# Substitutions in an antibody Fv against a Burkholderia GntR family protein

The target was a bacterial regulatory protein of the GntR family from Burkholderia.

Target sequence: MQGFIETAVGRASESRATRLAQDWRPDFSRIRGHVAFAIADQIEEAIRAGLFRPGDRLPSQQAIADSLGFHPNTVYAAFREVARRGLIKGFAGRGTLVLDYALS

Starting Fv, numbered sequentially along each chain: VH: EVQLVESGAEVKKPGSSVKVSCKASGYTSRNSETHWVRQAPGQGLEWMGGILHFLGIAYYAQKFQGRVTITADESTSTAYMELSSLRSEDTAVYYCARVSYTYGPVEAVWGQGTTVTVSS VL: QSALTQPASVSGSLGQSVTISCTGTSSDVRGLDFVSWYQQHPGKAPNLMIYETNRASGVSNRFSGSKSGNTASLTISGLQAEDEADYYCSSEGLTFIYVFGGGTKLTVL

Backbone model:
């Protein structure tokens, strides 16, 4: 990841959590049934567990596709499903950011 | 219930700027966006851009990139759209719309519209 | 850049059903994303009617939305005089590019 995410900013516990979040990938061994929904469920699980907080950037679709060995369109479908759930939104040049889903 | 009230009509000369305000009542400002949509006389709707309130991220249609600035003042629950280098083609009604994201149905509320007339 | 194509006008008689189409012009095999439908009466702001296939709060069940591939449809059953309005579709990709269709004028005969 180059450019606008600075993993070298500070050495606080938040910096460590940021590095762990950027390294997170869906667990291939837990993907069963409808693949896109399974990936979407794991993304939601990670968000609700606090690994990705409101305003945090998800790993790219390409990074997830490469990690799992799936076609990028499958990961796109997963991201679309997480977005449909109201949890994420993409911004050109900023990647996919987590929304503040605790507001209802 | 949420209501959006826009600023009053404006008459502008070519080359000047206009800044339209959109004040929300009864709203939390966190997981919502304000969008700006214009409609020239007898024409369809045209999206200009929006702002995600809790992050302060503004984004724009490519046609308007460089001429439009969208901001928000959360202390007054007011969003702003400023369009510069005005031309006669910019004569339109300018709407704000507030979109709230929930786990479930999307909700949207529209302002009453602000008429901007650009003439020499 | 994708555009959305709507018929310029449709008409139907009181009590009948009409369908308004909204078709993307992109060859994107992923289809349309996050389609919405808006109703606009003369001199009024638009109102959200449908987000994807879900009705907005307070919208009559006479209005329904569907989507298949690169085409979305708004169906209005049991046409009433007050349904005479302009109808716009919109699409929002994951990268927040919003596009409106050109609008469809519905005339109730």
């Amino acid at each position: 990841m180059q450019g606008f995410i600075e993993t070298a900013v500070g050495r606080a516990s938040e910096s460590r959590a940021t590095r762990l979040a950027q390294d997170w990938r869906p667990d291939f061994s837990r993907i069963r049934g409808h693949v896109a929904f399974a990936i979407a469920d794991q993304i939601e699980e990670a968000i609700r567990a606090g690994l990705f907080r409101p305003g945090d950037r998800l790993p790219s679709q390409q990074a997830i596709a490469d990690s799992l060995g799936f076609h990028p369109n499958t990961v796109y479908a997963a991201f679309r499903e997480v977005a449909r759930r109201g949890l994420i939104k993409g911004f050109a040049g900023r990647g996919t950011l987590v929304l503040d889903y605790a507001l209802s | 219930e949420v209501q959006l009230v826009e600023s009053g009509a404006e008459v502008k000369k070519p080359g000047s700027s206009v800044k339209v305000s959109c004040k929300a009542s009864g709203y939390t400002s966190r997981n919502s966006e304000t969008h700006w949509v214009r409609q020239a006389p007898g024409q369809g709707l045209e999206w200009m851009g929006g702002i995600l309130h809790f992050l302060g991220i503004a984004y724009y249609a490519q046609k308007f990139q460089g001429r439009v600035t969208i901001t928000a003042d959360e202390s007054t629950s007011t969003a702003y759209m400023e369009l510069s280098s005005l031309r006669s083609e910019d004569t339109a009604v300018y709407y704000c719309a507030r979109v709230s994201y929930t786990y479930g149905p999307v909700e949207a509320v529209w302002g009453q519209g602000t008429t901007v007339t650009v003439s020499s | 850049q994708s555009a959305l194509t709507q018929p310029a006008s449709v008409s139907g008689s009181l009590g009948q059903s009409v369908t308004i189409s909204c078709t993307g012009t992109s060859s994107d095999v992923r289809g349309l994303d996050f389609v919405s439908w808006y109703q606009q009466h003369p001199g009024k702001a638009p109102n959200l009617m449908i987000y994807e296939t879900n009705r907005a709060s307070g919208v009559s069940n006479r209005f329904s939305g569907s989507k298949s591939g690169n085409t979305a449809s708004l169906t209005i059953s049991g046409l009433q005089a007050e349904d005479e309005a302009d109808y716009y579709c919109s699409s929002e990709g994951l990268t927040f590019i919003y596009v409106f269709g050109g609008g469809t004028k519905l005339t109730v005969l």

All structures and binding changes described here were predicted by computation, and none was measured.

## Design 1: light-chain T95N

Relative to the starting Fv, light-chain T95N made the predicted interaction neither stronger nor weaker. The CDR-L3 threonine had only grazed target G90 and A92, and asparagine held no steady contact. Neighbouring light-chain L94 lost its backbone hydrogen bond to target G90, with no evident cost. Threonine was retained.

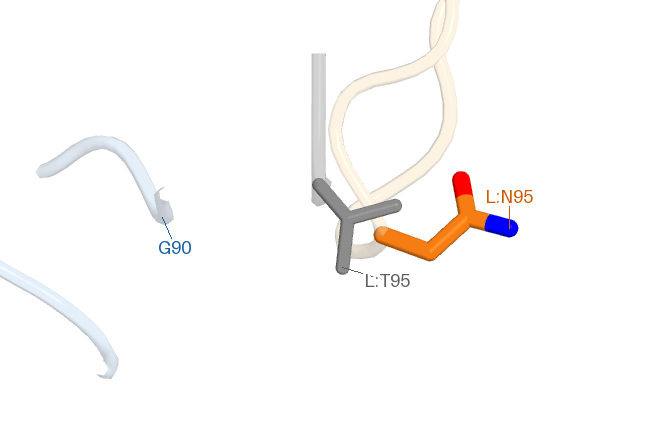
Light-chain T95N beside target G90, with the old side chain in gray, the new one in orange and the target in blue. In every panel, a dashed line is a polar contact in that particular model; some don't hold up in repeat predictions, and the text doesn't count them.

## Design 2: light-chain R30G

The design carrying light-chain R30G roughly matched the starting Fv in predicted binding. Removing this CDR-L1 side chain ended its packing against target Y76, while light-chain D33 gained a backbone hydrogen bond to target R80. Either the arginine contributed little or the new bond compensated for it. The substitution was not kept.

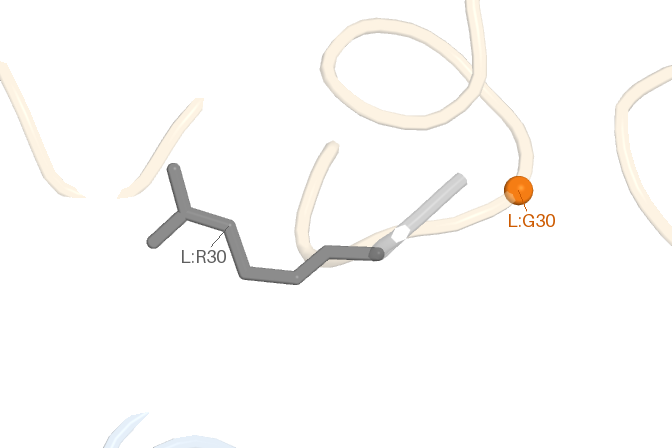
Light-chain R30G, with the old binder laid onto the new pose and no target residue near enough to draw.

## Design 3: heavy-chain L52W

Once heavy-chain L52W was in the sequence, predicted affinity was far lower. The CDR-H2 leucine had rested against the hydrophobic side chains of target F91 and L99. With tryptophan, the Fv could not be placed reliably on the target. The large indole ring probably did not fit the available space, and the starting Fv remained the best design so far.

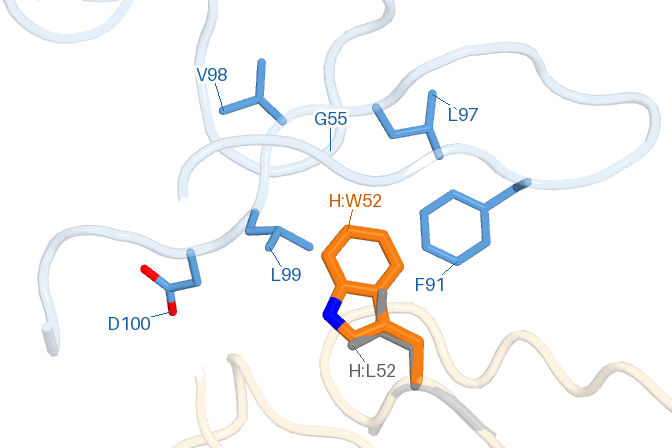
Heavy-chain L52W among target residues including F91, L97 and L99.

## Design 4: heavy-chain I57N

The heavy-chain I57N substitution sharply reduced predicted affinity. Isoleucine at this CDR-H2 position had packed against target F91 and R94, whereas the asparagine design gave no dependable model of the complex. A polar amide is a poor replacement for a branched hydrocarbon beside a phenyl ring, which may account for the loss. Isoleucine stayed.

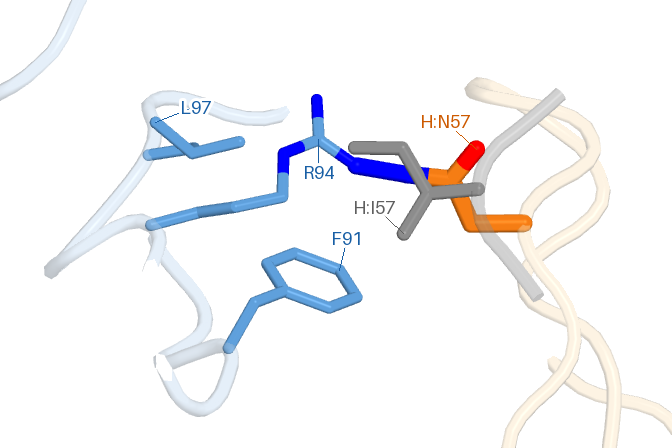
Heavy-chain I57N with target F91, R94 and L97.

## Design 5: heavy-chain L52R

Relative to the starting Fv, heavy-chain L52R made the modelled interaction much weaker. Leucine's contacts with target F91 and L99 gave way to a binding arrangement too uncertain to interpret. Arginine, like tryptophan, may have been too large, and it also brought a positive charge to a hydrophobic patch near target K89. It was discarded.

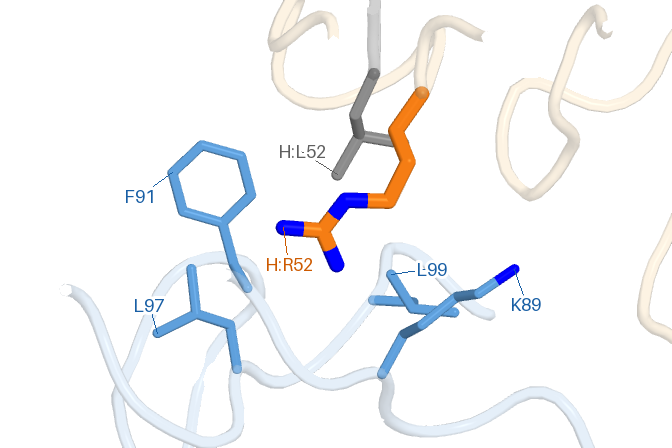
Heavy-chain L52R with target K89, F91, L97 and L99.

## Design 6: heavy-chain L52P

The design with heavy-chain L52P outperformed the starting Fv in predicted binding. Proline kept the contact with target F91 but no longer reached target L99. Around it, heavy-chain L55 gained packing against target F91, heavy-chain F54 exchanged target P54 for target L97, and heavy-chain Y59 formed a hydrogen bond to the backbone of target A92.

Heavy-chain R30 lost its salt bridge to target D100, and heavy-chain E33 lost its packing against target K89. The compact, rigid proline may have let CDR-H2 settle around target F91 well enough to outweigh these losses. This became the best design so far.

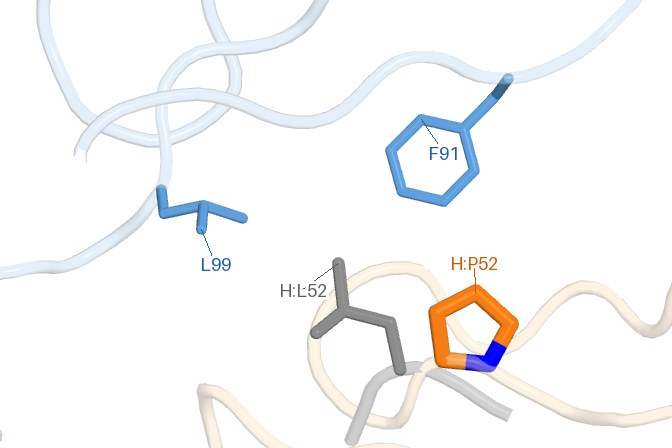
Heavy-chain L52P with target F91 and L99.

## Design 7: heavy-chain F54Y

Once heavy-chain F54Y was added, computed affinity fell far below that of the best design so far. The CDR-H2 phenylalanine had lain against target F91, L97 and L99, and no reliable complex emerged with tyrosine. The two differ by only a hydroxyl, so the likely difficulty was fitting that polar group into a snug hydrophobic site. Phenylalanine was retained.

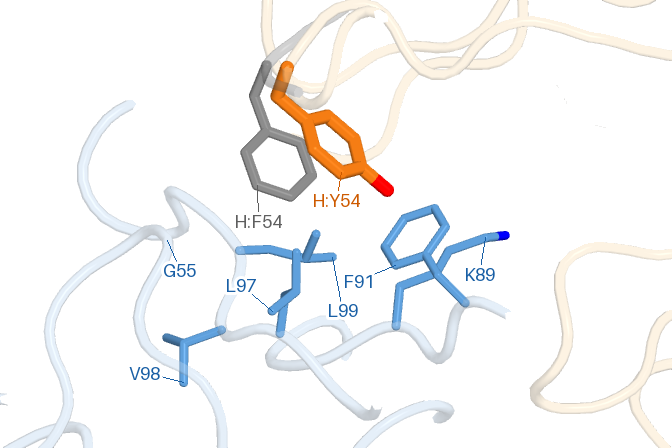
Heavy-chain F54Y among target residues including F91, L97 and L99.

## Design 8: light-chain G31I

The light-chain G31I substitution was about neutral with respect to predicted affinity. Neither residue made steady contact with the target from this CDR-L1 position. Light-chain E52 gained a salt bridge to target R80, but this brought no clear advantage, and glycine stayed.

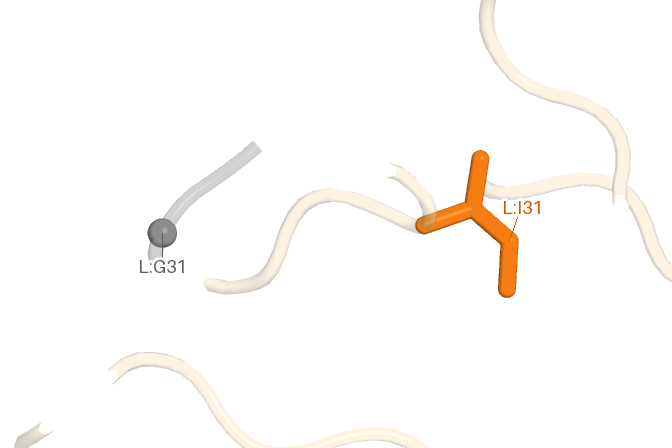
Light-chain G31I, with the old binder superimposed on the new pose and no target residue close enough to show.

## Design 9: light-chain F96Y

Relative to the best design so far, light-chain F96Y made the predicted interaction weaker. The CDR-L3 phenylalanine had packed against target K89 and F91 while its backbone hydrogen-bonded to that of target G90. Tyrosine preserved the packing but not the bond.

The backbone bond between light-chain T95 and target A92 also disappeared, as did the contacts of light-chain L94 with target F79 and heavy-chain F54 with target L97. Accommodating the hydroxyl may have shifted the loop away from the target strand. The substitution was dropped.

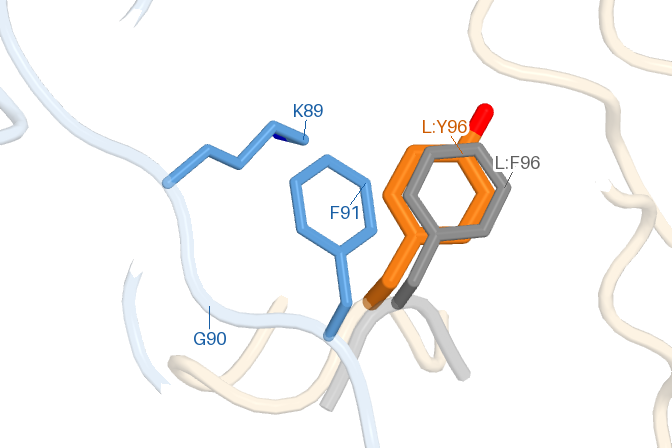
Light-chain F96Y with target K89, G90 and F91.

## Design 10: light-chain T95W

The light-chain T95W design underperformed the best design so far in predicted binding. Threonine had made a backbone hydrogen bond with target A92, and tryptophan instead spread over target G90, F91 and A92. Light-chain L94 lost its packing against target Y76 and F79, heavy-chain F54 traded target L97 for target D100, and light-chain E52 gained a salt bridge to target R80. The bulky ring seems to have made its contacts at the expense of the loop's fit, and it was not kept.

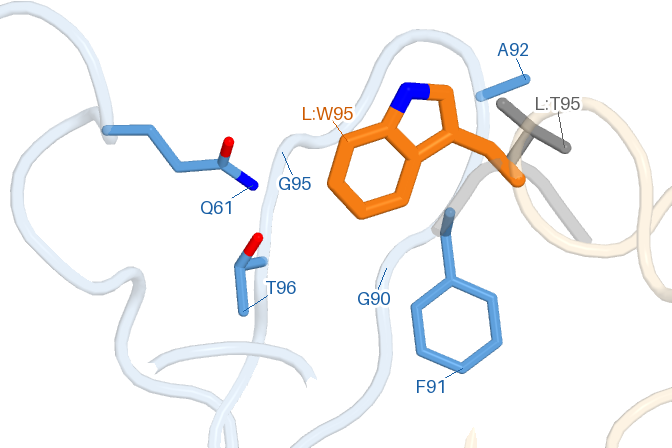
Light-chain T95W among target residues including G90, F91 and A92.

## Design 11: heavy-chain E33D

With heavy-chain E33D in the sequence, predicted affinity was essentially unchanged. The shorter acid preserved the salt bridge from CDR-H1 to target K89, suggesting that charge mattered more than reach. Light-chain T95 gained packing against target A92, while heavy-chain N31 lost packing against target D100 and light-chain Y98 lost a hydrogen bond to target K89. Glutamate was retained.

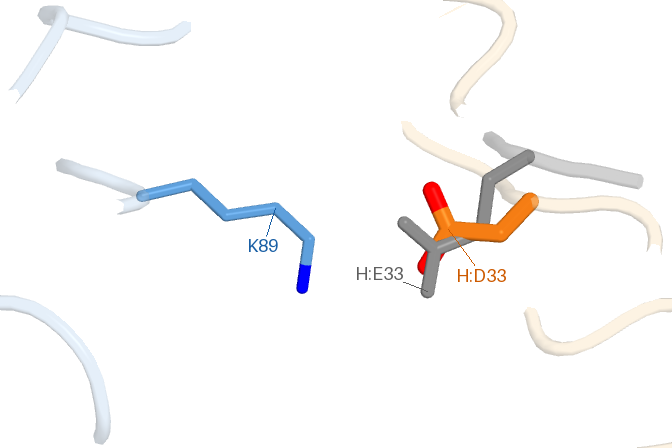
Heavy-chain E33D with target K89.

## Design 12: light-chain F96N

The light-chain F96N substitution reduced predicted affinity. Asparagine still touched target F91 but lacked phenylalanine's packing against target K89 and its backbone bond to target G90. Heavy-chain E33 also lost its salt bridge to that lysine, which the ring may have helped to position.

Heavy-chain F54 parted from target L97, and light-chain F34 from target R84. New contacts from light-chain D33 and E52 to target R80 did not make up the difference, and the design was set aside.

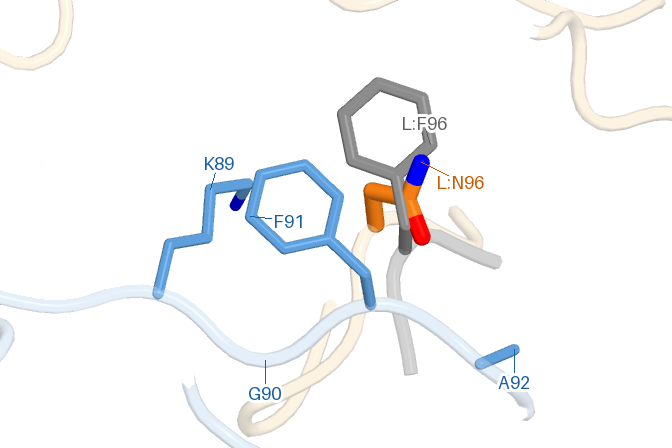
Light-chain F96N with target K89, G90, F91 and A92.

## Design 13: light-chain F96L

Relative to the best design so far, light-chain F96L made the computed interaction much weaker. Phenylalanine had engaged target K89, G90 and F91, but the leucine design had no trustworthy bound structure. Hydrophobicity alone was apparently insufficient, although the contacts did not explain why leucine fared worse than asparagine. Phenylalanine again stayed.

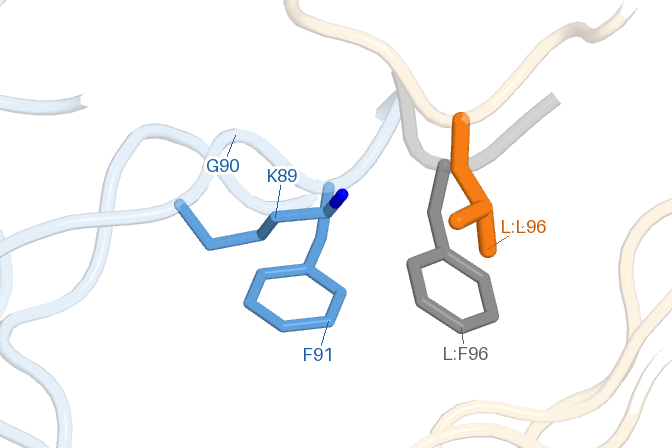
Light-chain F96L with target K89, G90 and F91.

## Design 14: heavy-chain Y101F

The heavy-chain Y101F design roughly matched the best design so far in predicted binding. The CDR-H3 tyrosine had both packed against target K89 and hydrogen-bonded to it. Phenylalanine kept only the packing, which suggested that the hydroxyl added little. The substitution was not carried forward.

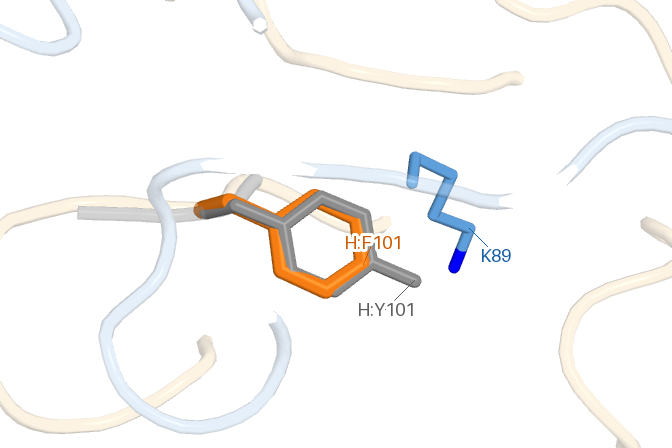
Heavy-chain Y101F beside target K89, with the old binder laid onto the new pose.

## Design 15: light-chain L32D

Once light-chain L32D was in the sequence, predicted affinity was higher. Leucine and aspartate each only brushed target R80 from CDR-L1, and the new contacts appeared elsewhere. Light-chain E52 formed a salt bridge with target R80 and packed against target R84, while heavy-chain Y103 reached target E44.

A negative charge plausibly suited this arginine-rich target helix even without close pairing. The new salt bridge was unlikely to be the whole explanation, since it had also appeared in designs that brought no gain. Light-chain L32D joined heavy-chain L52P in the best design so far.

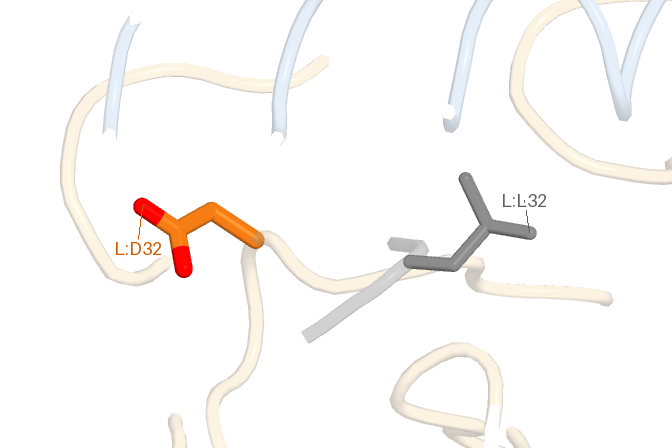
Light-chain L32D, with the old binder overlaid on the new pose and no target residue near enough to draw.

## Design 16: heavy-chain P105Y

The heavy-chain P105Y substitution enhanced predicted affinity. Neither proline nor tyrosine touched the target steadily, but adjacent heavy-chain G104 gained a hydrogen bond between its backbone and that of target R85. Proline restricts backbone geometry, so replacing it may have freed CDR-H3 to approach the end of the target helix. The substitution was carried forward with the other two.

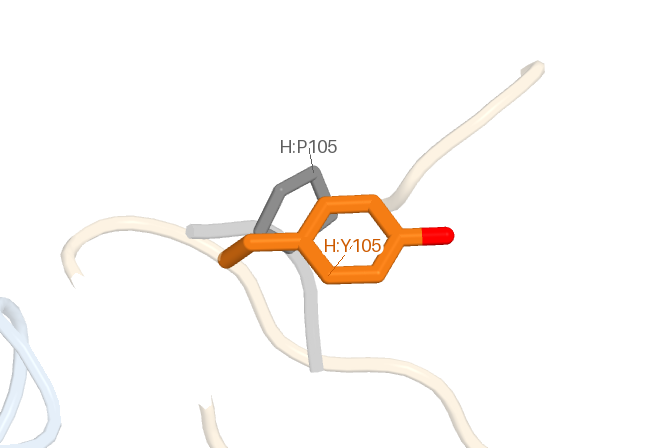
Heavy-chain P105Y, with no target residue close enough to show.

## Design 17: heavy-chain P52L

Relative to the best design so far, heavy-chain P52L made the predicted interaction weaker. The restored leucine touched target L99 as well as F91, and heavy-chain E33, F54 and L55 gained packing against target K89, D100 and G55, respectively. However, heavy-chain L55 left target F91, heavy-chain Y59 lost packing against target A92, and light-chain D33 lost its hydrogen bond to target Y76. Proline's advantage again seemed to lie in how it arranged its neighbours, and it was retained.

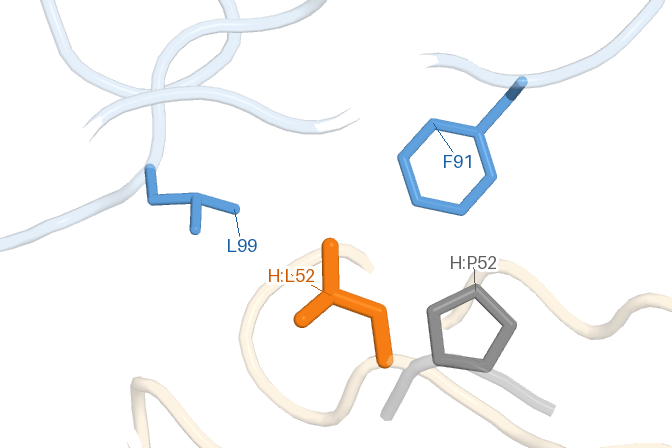
Heavy-chain P52L with target F91 and L99.

## Design 18: light-chain T95G

The light-chain T95G design fell far short of the best design so far in predicted binding. Glycine kept the backbone hydrogen bond to target A92 but lost threonine's packing there. Light-chain L94 lost contact with target F79, and light-chain Y51 and E52 with target R84.

In exchange, heavy-chain I57 reached target R94, light-chain D32 reached target Y76, and light-chain E92 formed a salt bridge with target K89. Glycine may have made CDR-L3 too flexible, though the contacts alone did not explain the size of the drop. Threonine stayed.

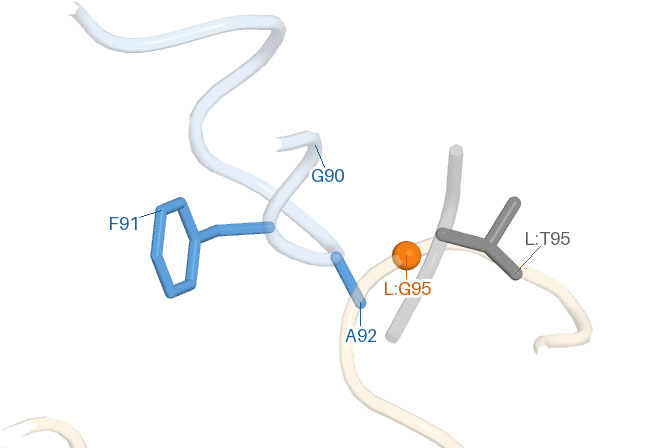
Light-chain T95G with target G90, F91 and A92.

## The resulting Fv

The best design overall was design 16, which combined heavy-chain L52P and P105Y with light-chain L32D. Its predicted binding was far better than that of the starting Fv, and its interface was modelled with confidence.

Final sequence: VH: EVQLVESGAEVKKPGSSVKVSCKASGYTSRNSETHWVRQAPGQGLEWMGGIPHFLGIAYYAQKFQGRVTITADESTSTAYMELSSLRSEDTAVYYCARVSYTYGYVEAVWGQGTTVTVSS VL: QSALTQPASVSGSLGQSVTISCTGTSSDVRGDDFVSWYQQHPGKAPNLMIYETNRASGVSNRFSGSKSGNTASLTISGLQAEDEADYYCSSEGLTFIYVFGGGTKLTVL

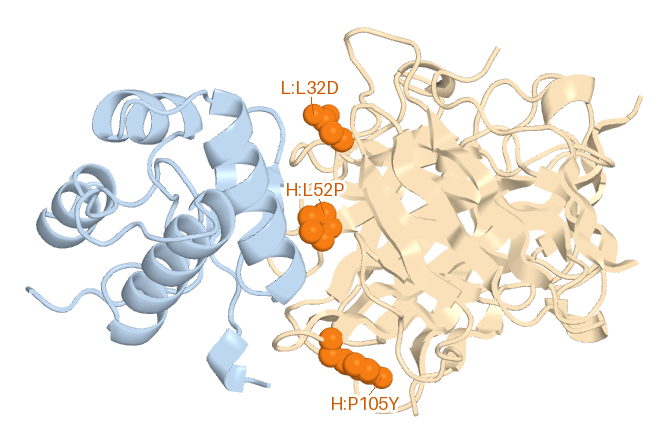
The whole final complex, with the target in pale blue, the binder in pale orange and the side chains that differ from the start as orange spheres.

## What the predictions favored

The predictions favored a close hydrophobic fit around target F91 and L99, supplied by heavy-chain P52, F54, L55 and Y59. Compact proline served best at heavy-chain position 52, where tryptophan and arginine were strongly disfavored. Added polarity at heavy-chain F54 or I57 was also costly, although the isoleucine made no steady contact in the final complex.

Along target K89 to A92, the preferred arrangement paired the CDR-L3 backbone with the target's. It called for phenylalanine at light-chain position 96 and a modest side chain such as threonine at 95, with light-chain L94 resting on target Y76 and F79. Target K89 was met by an acid at heavy-chain position 33 and an aromatic ring at heavy-chain position 101, each of which tolerated a conservative exchange.

Near target R80 and R84, the predictions favored an acidic surface from light-chain D32, D33 and E52, alongside the rings of light-chain F34 and Y51. Tyrosine was preferred to proline at heavy-chain position 105, apparently because it let the CDR-H3 backbone reach target R85. The changes to avoid were extra bulk or polarity against the hydrophobic patch, tyrosine, asparagine or leucine in place of light-chain F96, and either extreme of size at light-chain position 95.